Mutating an antibody Fv against a Marininema copper chaperone

The target, a copper chaperone from Marininema or possibly one domain of it: MAITVLNVKGMSCDHCKASITGALEKISGVDKVTVDIDAGIAIVEHQETISDINILKEAIEEQGYDVEEG

The starting Fv: VH: QVQLVQSGAEVKETGESLNISCKVSGNSSTDQWISWVRQMPGNGLEWMGRIDTGDGVTNYRPSFQGHVTISADKSTSTAYLQWRSLKASDTAMYYCARTPNNISQKVFEVRALDIWGQGTMVTVSS VL: EIVMTQSPLTLPVTPGAPASISCRSSQSLVGRFGLNGLDWYLQKPGQSPQLLIYLATVRASGVPDRFSGSGSGTDFTLKISRVEAEDVGVYYCMQSYRGYDFGQGTRLEIK

Predicted complex (target, then binder):
Amino acid sequence: MAITVLNVKGMSCDHCKASITGALEKISGVDKVTVDIDAGIAIVEHQETISDINILKEAIEEQGYDVEEG
Amino acid sequence: QVQLVQSGAEVKETGESLNISCKVSGNSSTDQWISWVRQMPGNGLEWMGRIDTGDGVTNYRPSFQGHVTISADKSTSTAYLQWRSLKASDTAMYYCARTPNNISQKVFEVRALDIWGQGTMVTVSS
Amino acid sequence: EIVMTQSPLTLPVTPGAPASISCRSSQSLVGRFGLNGLDWYLQKPGQSPQLLIYLATVRASGVPDRFSGSGSGTDFTLKISRVEAEDVGVYYCMQSYRGYDFGQGTRLEIK
């Protein structure tokens, strides 16, 4: 598997967590999502067929959150 | 989908050389960080070192530096653990294990060992 | 090297009872984003180790939710809320913050 950590800005509540989790889990090849609101991160376990980070970033951005590049 | 397949069990005598292998199957185009882990009979796990199968860069636990050689073949996505001269104390189970691939390396790299090979038993008699 | 100390070294448990395993590091394992480079593995009898928990608290995919990890800095705990027969084996903590160092292992046994 692959494990990718994304820095997500603007998360402040459980509603944000559920929205981001739901959007990422809909992506074919995503196995598990863990969101840590206080750390401002999303941890994505996914198949290695997902090789373009923009697939993950765009799903989060569609929910209204910015993804910071490292 | 990705698997680590190790070479078969070995029965050797002290002073012989040995090369055991760990092949990454299911994704031959991706560079991998492969670790070797020793488990002596009745004992716990002990990290020996690792290699990037892409560029050949190695890191060793100091106690293993100079005792074993870790190498890789990029074209076959295979890592190797090598002894020039085996000792009876080299009798152990040897695992290879992999760090997860990460498509956002600039943010954070998870270094857990997520995929393990089946193990290679090495028995060295004097 | 970071010294990893587990306790207990042997843990007999009645089926259905909770279990708790402690892991202590000689140095803080806190890294970027406040994430701890501490992972937990289970080696079932006759099998290769398998990843259970990474970053101290994150369950790997496919790991039952009766397993949980907690702690930060130098003190970490793995808990099993209700032990099942399939949980028998040796549990290892491992620091992955700077290099790799395993704890001694905790053998979980059914009594």

Binder residues are labelled HC for the heavy chain or LC for the light chain, and unlabelled residues belong to the target. Numbering is sequential along each chain and follows no antibody scheme. All structures and binding outcomes here are computed predictions, not experimental measurements.

The site is a face of the target's β-sheet. In the starting design, CDR-H3 runs along the N-terminal strand from M1 to V5 and reaches H46, E48, S51 and I53. The light chain covers N7 and the neighbouring strands at K32, T34, I41, I43 and E45. This design is the initial running best, and each variant is built on the running best and compared with it.

The first variant is HC I103L/V107G. HC I103 hydrogen-bonds to T4 through backbone and rests against T4, H46, S51 and I53, while HC V107 lies on V5. The pair appears to compromise predicted binding and is dropped. No reliable bound structure emerges. Glycine removes the side chain covering V5 and may loosen the loop, but either mutation could be responsible.

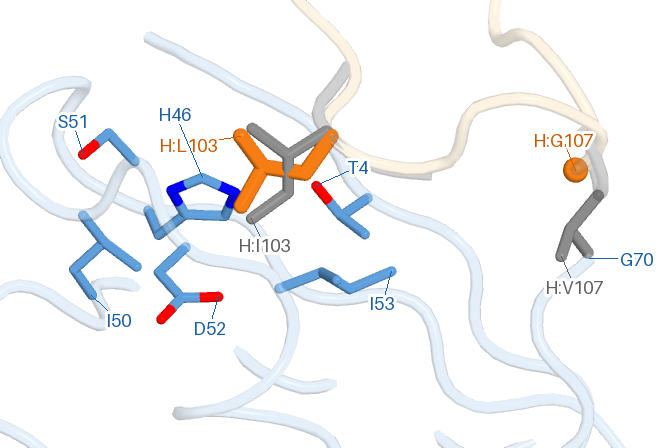
HC I103L/V107G near target T4, H46, S51 and I53, with old side chains gray, new ones orange and target residues blue. The close-ups each come from a single predicted structure, whose polar contacts are dashed; the discussion ignores those that don't recur across predictions.

In HC S104D with LC R59K, the serine being replaced hydrogen-bonds to the V5 backbone and touches I53. The arginine makes a backbone hydrogen bond with K32, whose positive charge lies near its own. The model expects an equivalent binder, so the running best stands. HC D104 keeps I53 but loses the bond to V5 and sits near the like-charged E69. LC K59 reproduces the arginine's interactions. The CDR-H3 loop gains contact with M1 and A2 while losing some with T4 and E48, and these shifts may cancel.

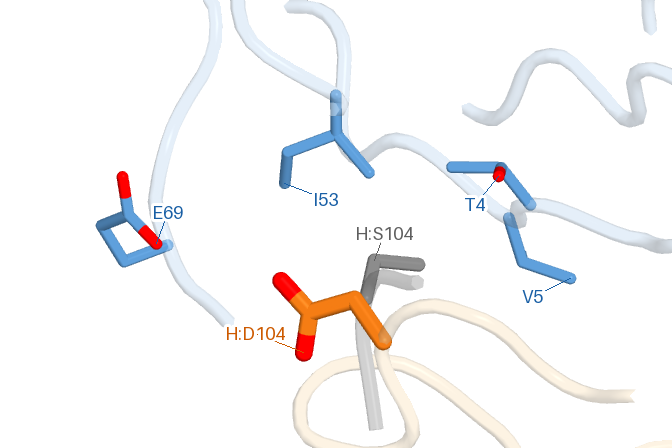
HC S104D with target T4, V5, I53 and E69.

HC R98I/V110L replaces an arginine that forms a salt bridge with E48 and a hydrogen bond to the M1 backbone, along with a valine resting on I3. This probably impairs binding in the prediction, and it is set aside. The model cannot place the variant with confidence. Isoleucine can make neither of the arginine's polar interactions, a likely cost, although the larger leucine might also crowd I3.

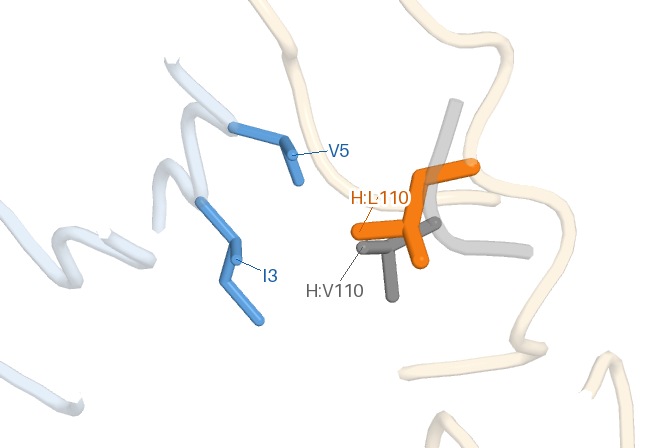
HC V110L with target I3 and V5.

HC S104T with LC L35P alters the serine beside V5 and I53 and a leucine that covers I41. The variant is predicted to bind worse and is not kept. Its position on the target is uncertain. Proline could distort CDR-L1 and uncover I41, and threonine's branch could disturb CDR-H3.

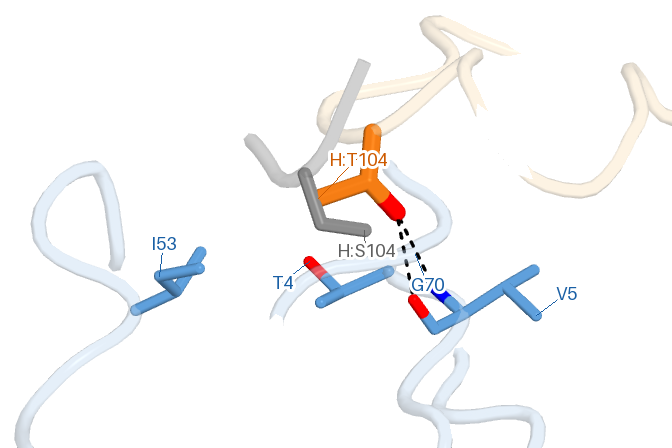
HC S104T with target T4, V5 and I53.

Next comes HC N101L/D114E. HC N101 pairs backbone to backbone with I3, touches A2 and hydrogen-bonds to E48, while HC D114 contacts M1. The pair appears to compromise modelled binding severely and is discarded. With no dependable structure, the cause is unclear. Leucine gives up side-chain hydrogen bonding, and glutamate may carry its charge closer to the acidic E48.

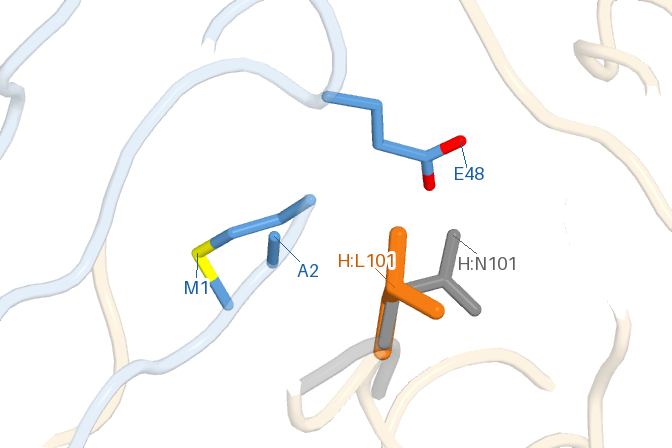
HC N101L with target M1, A2 and E48.

LC F33D/L55R changes a phenylalanine lying against N7 and I41 and a leucine that only grazes I43. The result is expected to be a far inferior binder, and the running best is unchanged. The complex is not convincingly modelled. Both mutations put a charge beside a target isoleucine, where shedding water would probably cost energy with little in return.

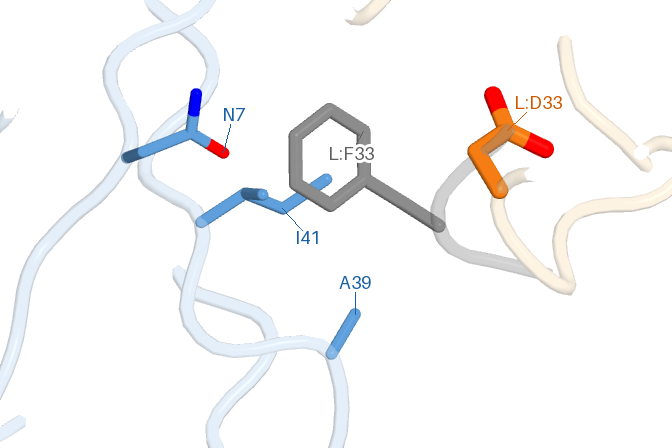
LC F33D with target N7, A39 and I41.

Another variant combines HC P100S/K106L with LC S61N. HC P100 sits on A2 and I3, HC K106 brushes G70, and LC S61 makes a backbone hydrogen bond with E45. The combination probably impairs predicted binding and is dropped. No trustworthy complex is obtained. Losing the proline may cost both nonpolar contact and loop rigidity, but the three effects cannot be separated.

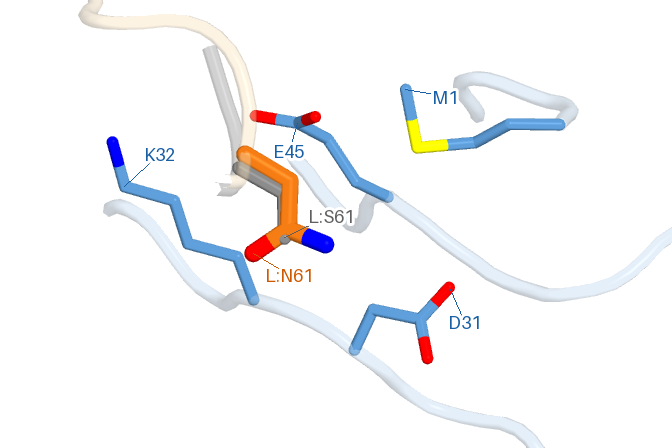
LC S61N with target D31, K32 and E45.

HC S104V/V107L enlarges two residues at V5: the serine bonded to its backbone and the valine lying against it. By the model, the Fv plausibly binds worse, so neither mutation is kept. The binding mode is again unresolved. Both β-branched replacements of HC S104 have now accompanied a predicted loss, whereas aspartate was tolerated. Branching may suit this position poorly, though each variant carried a second mutation.

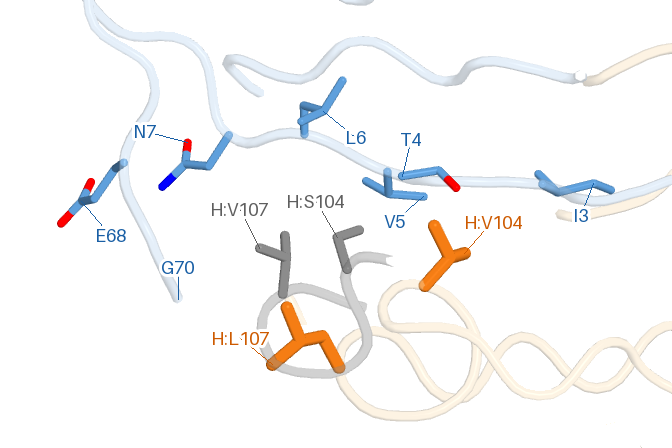
HC S104V/V107L laid onto the earlier design's pose, with target T4, V5, L6 and N7.

HC I103L returns, now with LC A60L. The isoleucine occupies the patch formed by T4, H46, S51 and I53, and the alanine only skims K32 and E45. The pair appears to boost predicted binding greatly and becomes the running best. HC L103 keeps the earlier contacts and adds I50, LC L60 reaches M1, and LC S61 now leans on K32. More nonpolar contact is a likely reason, though neither leucine can be credited alone. Leucine is evidently acceptable at HC 103 here, which casts suspicion on HC V107G in the first variant.

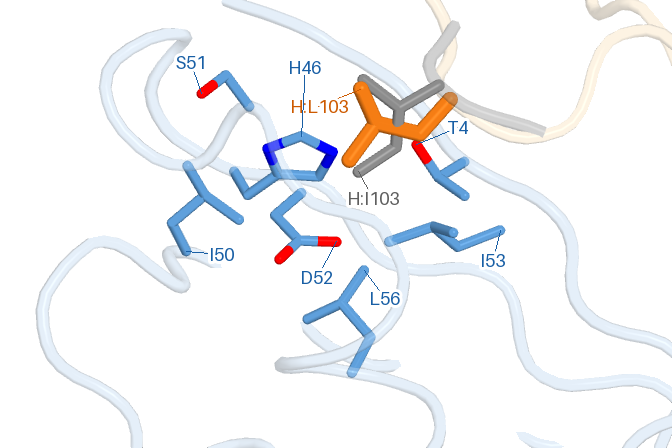
HC I103L with target T4, H46, I50, S51 and I53.

HC D52Y/F108Y/D114Y introduces three tyrosines. HC D52 has no lasting target contact, HC F108 lies on V5, and HC D114 touches M1. The model expects a superior binder, and all three are carried forward. HC Y52 stays clear of the target and HC Y108 keeps V5. HC Y114 rests on M1 and hydrogen-bonds to its backbone, while HC R98 loses its own bond there and HC N101 lets go of E48. An aromatic ring may suit methionine better than a carboxylate does, and removing two negative charges may help against an acidic target.

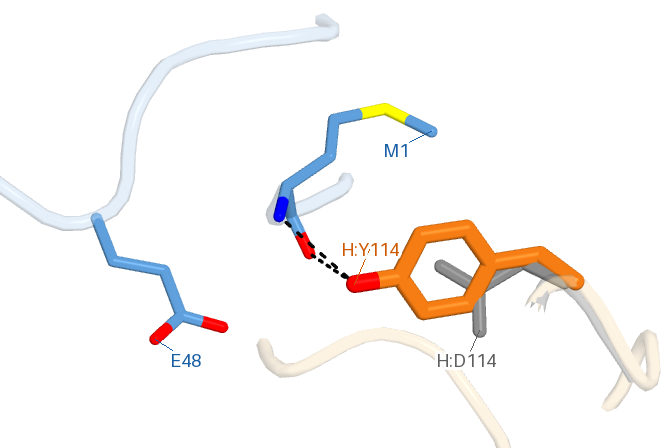
HC D114Y with target M1 and E48.

HC V107I with LC V58G changes the valines that contact V5 and T34, respectively. This probably impairs binding as modelled, and the running best stays. HC I107 extends to N7 and G70, but LC G58 no longer holds T34, and LC Y54 slips off I43. The light chain's losses may outweigh the isoleucine's wider reach.

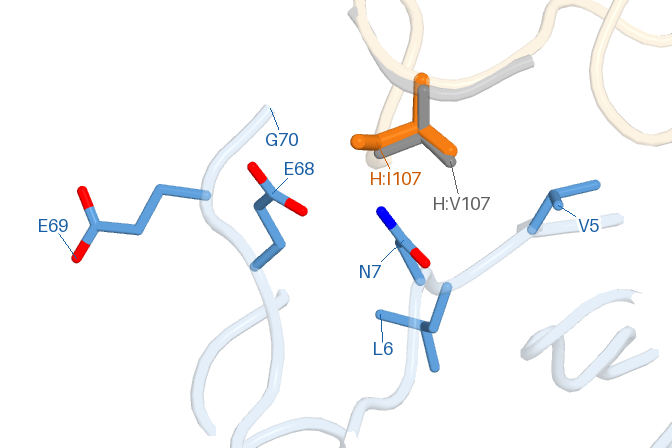
HC V107I with target V5, N7 and G70.

In HC N101F with LC R32S/L55V, the asparagine by now contributes only its backbone pairing with I3. LC R32 and LC L55 make glancing contact with G70 and I43. The Fv plausibly binds about the same in the prediction, and the variant is not adopted. HC F101 preserves the pairing and adds A2, LC S32 leaves the target, and LC V55 still grazes I43. In this background, HC 101 seems to matter mainly for its backbone, so the earlier result with HC N101L need not reflect a requirement for asparagine.

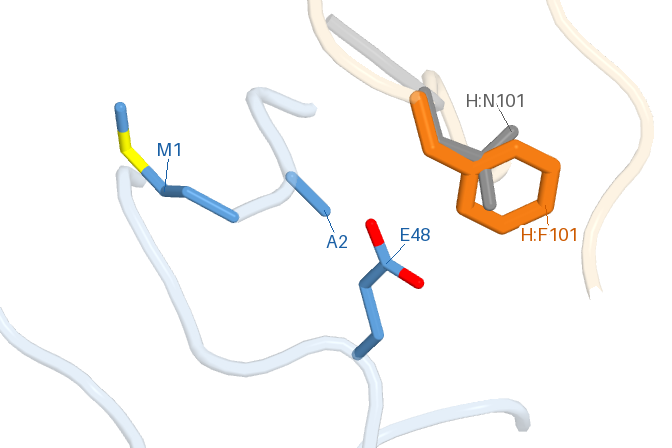
HC N101F with target M1, A2 and E48.

HC N102V is then combined with LC F33W/Y54S. HC N102 lightly touches I3 and T4, and LC F33 covers N7 and I41. LC Y54, a framework residue, lies across I3, I43 and E45 and hydrogen-bonds to E45. The combination appears to compromise predicted binding heavily and is discarded. LC W33 spreads onto V5, E69 and G70, but LC S54 and HC V102 make no steady contact, and HC L103 loses I50 and its bond to T4. Serine is too small to bridge the strands as tyrosine does, which probably matters more than tryptophan's added contacts.

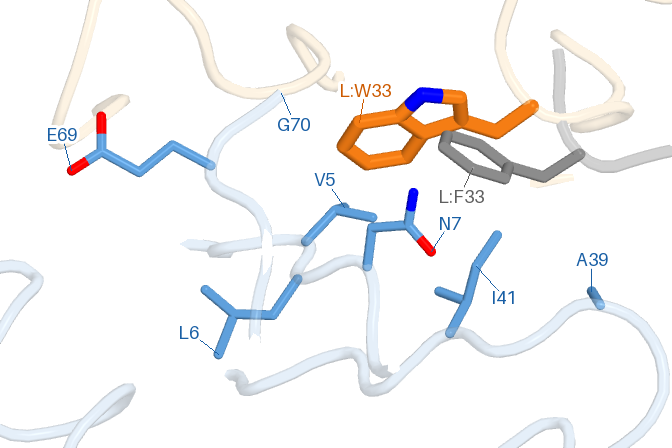
LC F33W with target V5, N7, I41, E69 and G70.

HC S28N/N101A with LC Y54K changes a serine that has no steady contact, the asparagine paired with I3, and the same bridging tyrosine. A far inferior binder is predicted, and the mutations are dropped. The model finds no convincing placement. Lysine could in principle pair with E45, but it lacks a ring to cover I3 and I43. Both variants that remove LC Y54 fare much worse, which suggests its importance without isolating it.

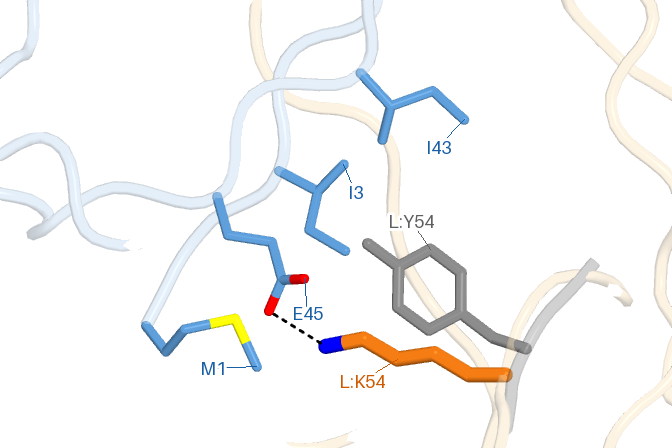
LC Y54K with target I3, I43 and E45.

HC G54E with LC R98E alters two residues that have no steady contact with the target. This probably improves predicted binding, and the variant becomes the running best. Neither glutamate engages the target, although HC S29 gains a backbone hydrogen bond with E48 and LC L55 settles onto I43. Any effect is presumably indirect, and the contacts do not explain it.

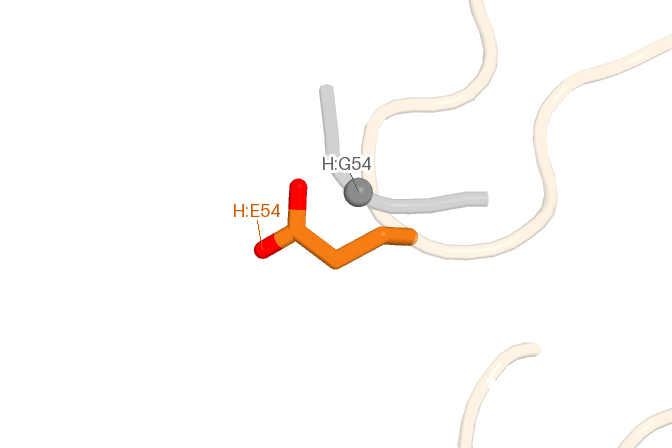
HC G54E, with no target residue close enough to be drawn.

The best design overall therefore carries HC D52Y/G54E/I103L/F108Y/D114Y and LC A60L/R98E. Its interface is modelled with confidence, and it is predicted to bind far better than the starting Fv.

The final sequence: VH: QVQLVQSGAEVKETGESLNISCKVSGNSSTDQWISWVRQMPGNGLEWMGRIYTEDGVTNYRPSFQGHVTISADKSTSTAYLQWRSLKASDTAMYYCARTPNNLSQKVYEVRALYIWGQGTMVTVSS VL: EIVMTQSPLTLPVTPGAPASISCRSSQSLVGRFGLNGLDWYLQKPGQSPQLLIYLATVRLSGVPDRFSGSGSGTDFTLKISRVEAEDVGVYYCMQSYEGYDFGQGTRLEIK

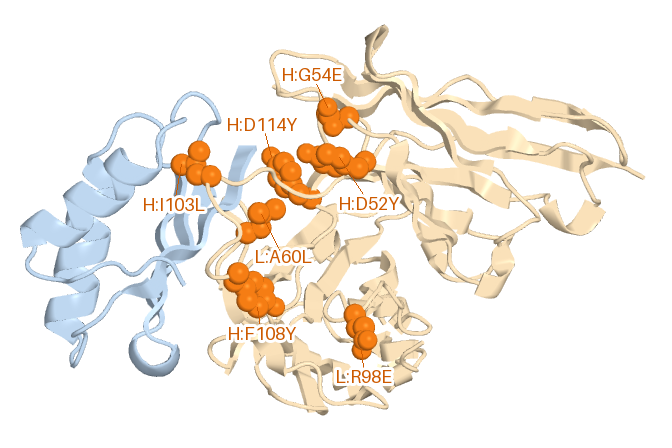
The whole final complex, with the target pale blue, the binder pale orange and side chains that differ from the start as orange spheres.

Against this target, the predictions favor a CDR-H3 that follows the N-terminal strand, with backbone hydrogen bonds from HC 101 to I3 and from HC 103 to T4. Around these they favor nonpolar or aromatic side chains: HC P100 and HC V110 on I3, HC L103 between H46, I50 and I53, HC V107 and HC Y108 on V5, and HC Y114 on M1. HC R98 supplies a positive charge for E48. On the light chain, they favor the ring and hydroxyl of LC Y54 across I3, I43 and E45, hydrophobic LC F33 and LC L35 over I41, and LC V58 on T34. Leucine at LC 60 accompanies the large predicted gain, although its contact with M1 does not persist.

The predictions disfavor charges beside I41 and I43, glycine in place of the contacting valines, proline at LC 35, β-branching at HC 104, and removal of LC Y54 or HC R98. Each of these preferences is inferred from mutations made in combination. They also suggest that a larger side chain's extra contacts are unlikely to make up for an anchor lost elsewhere.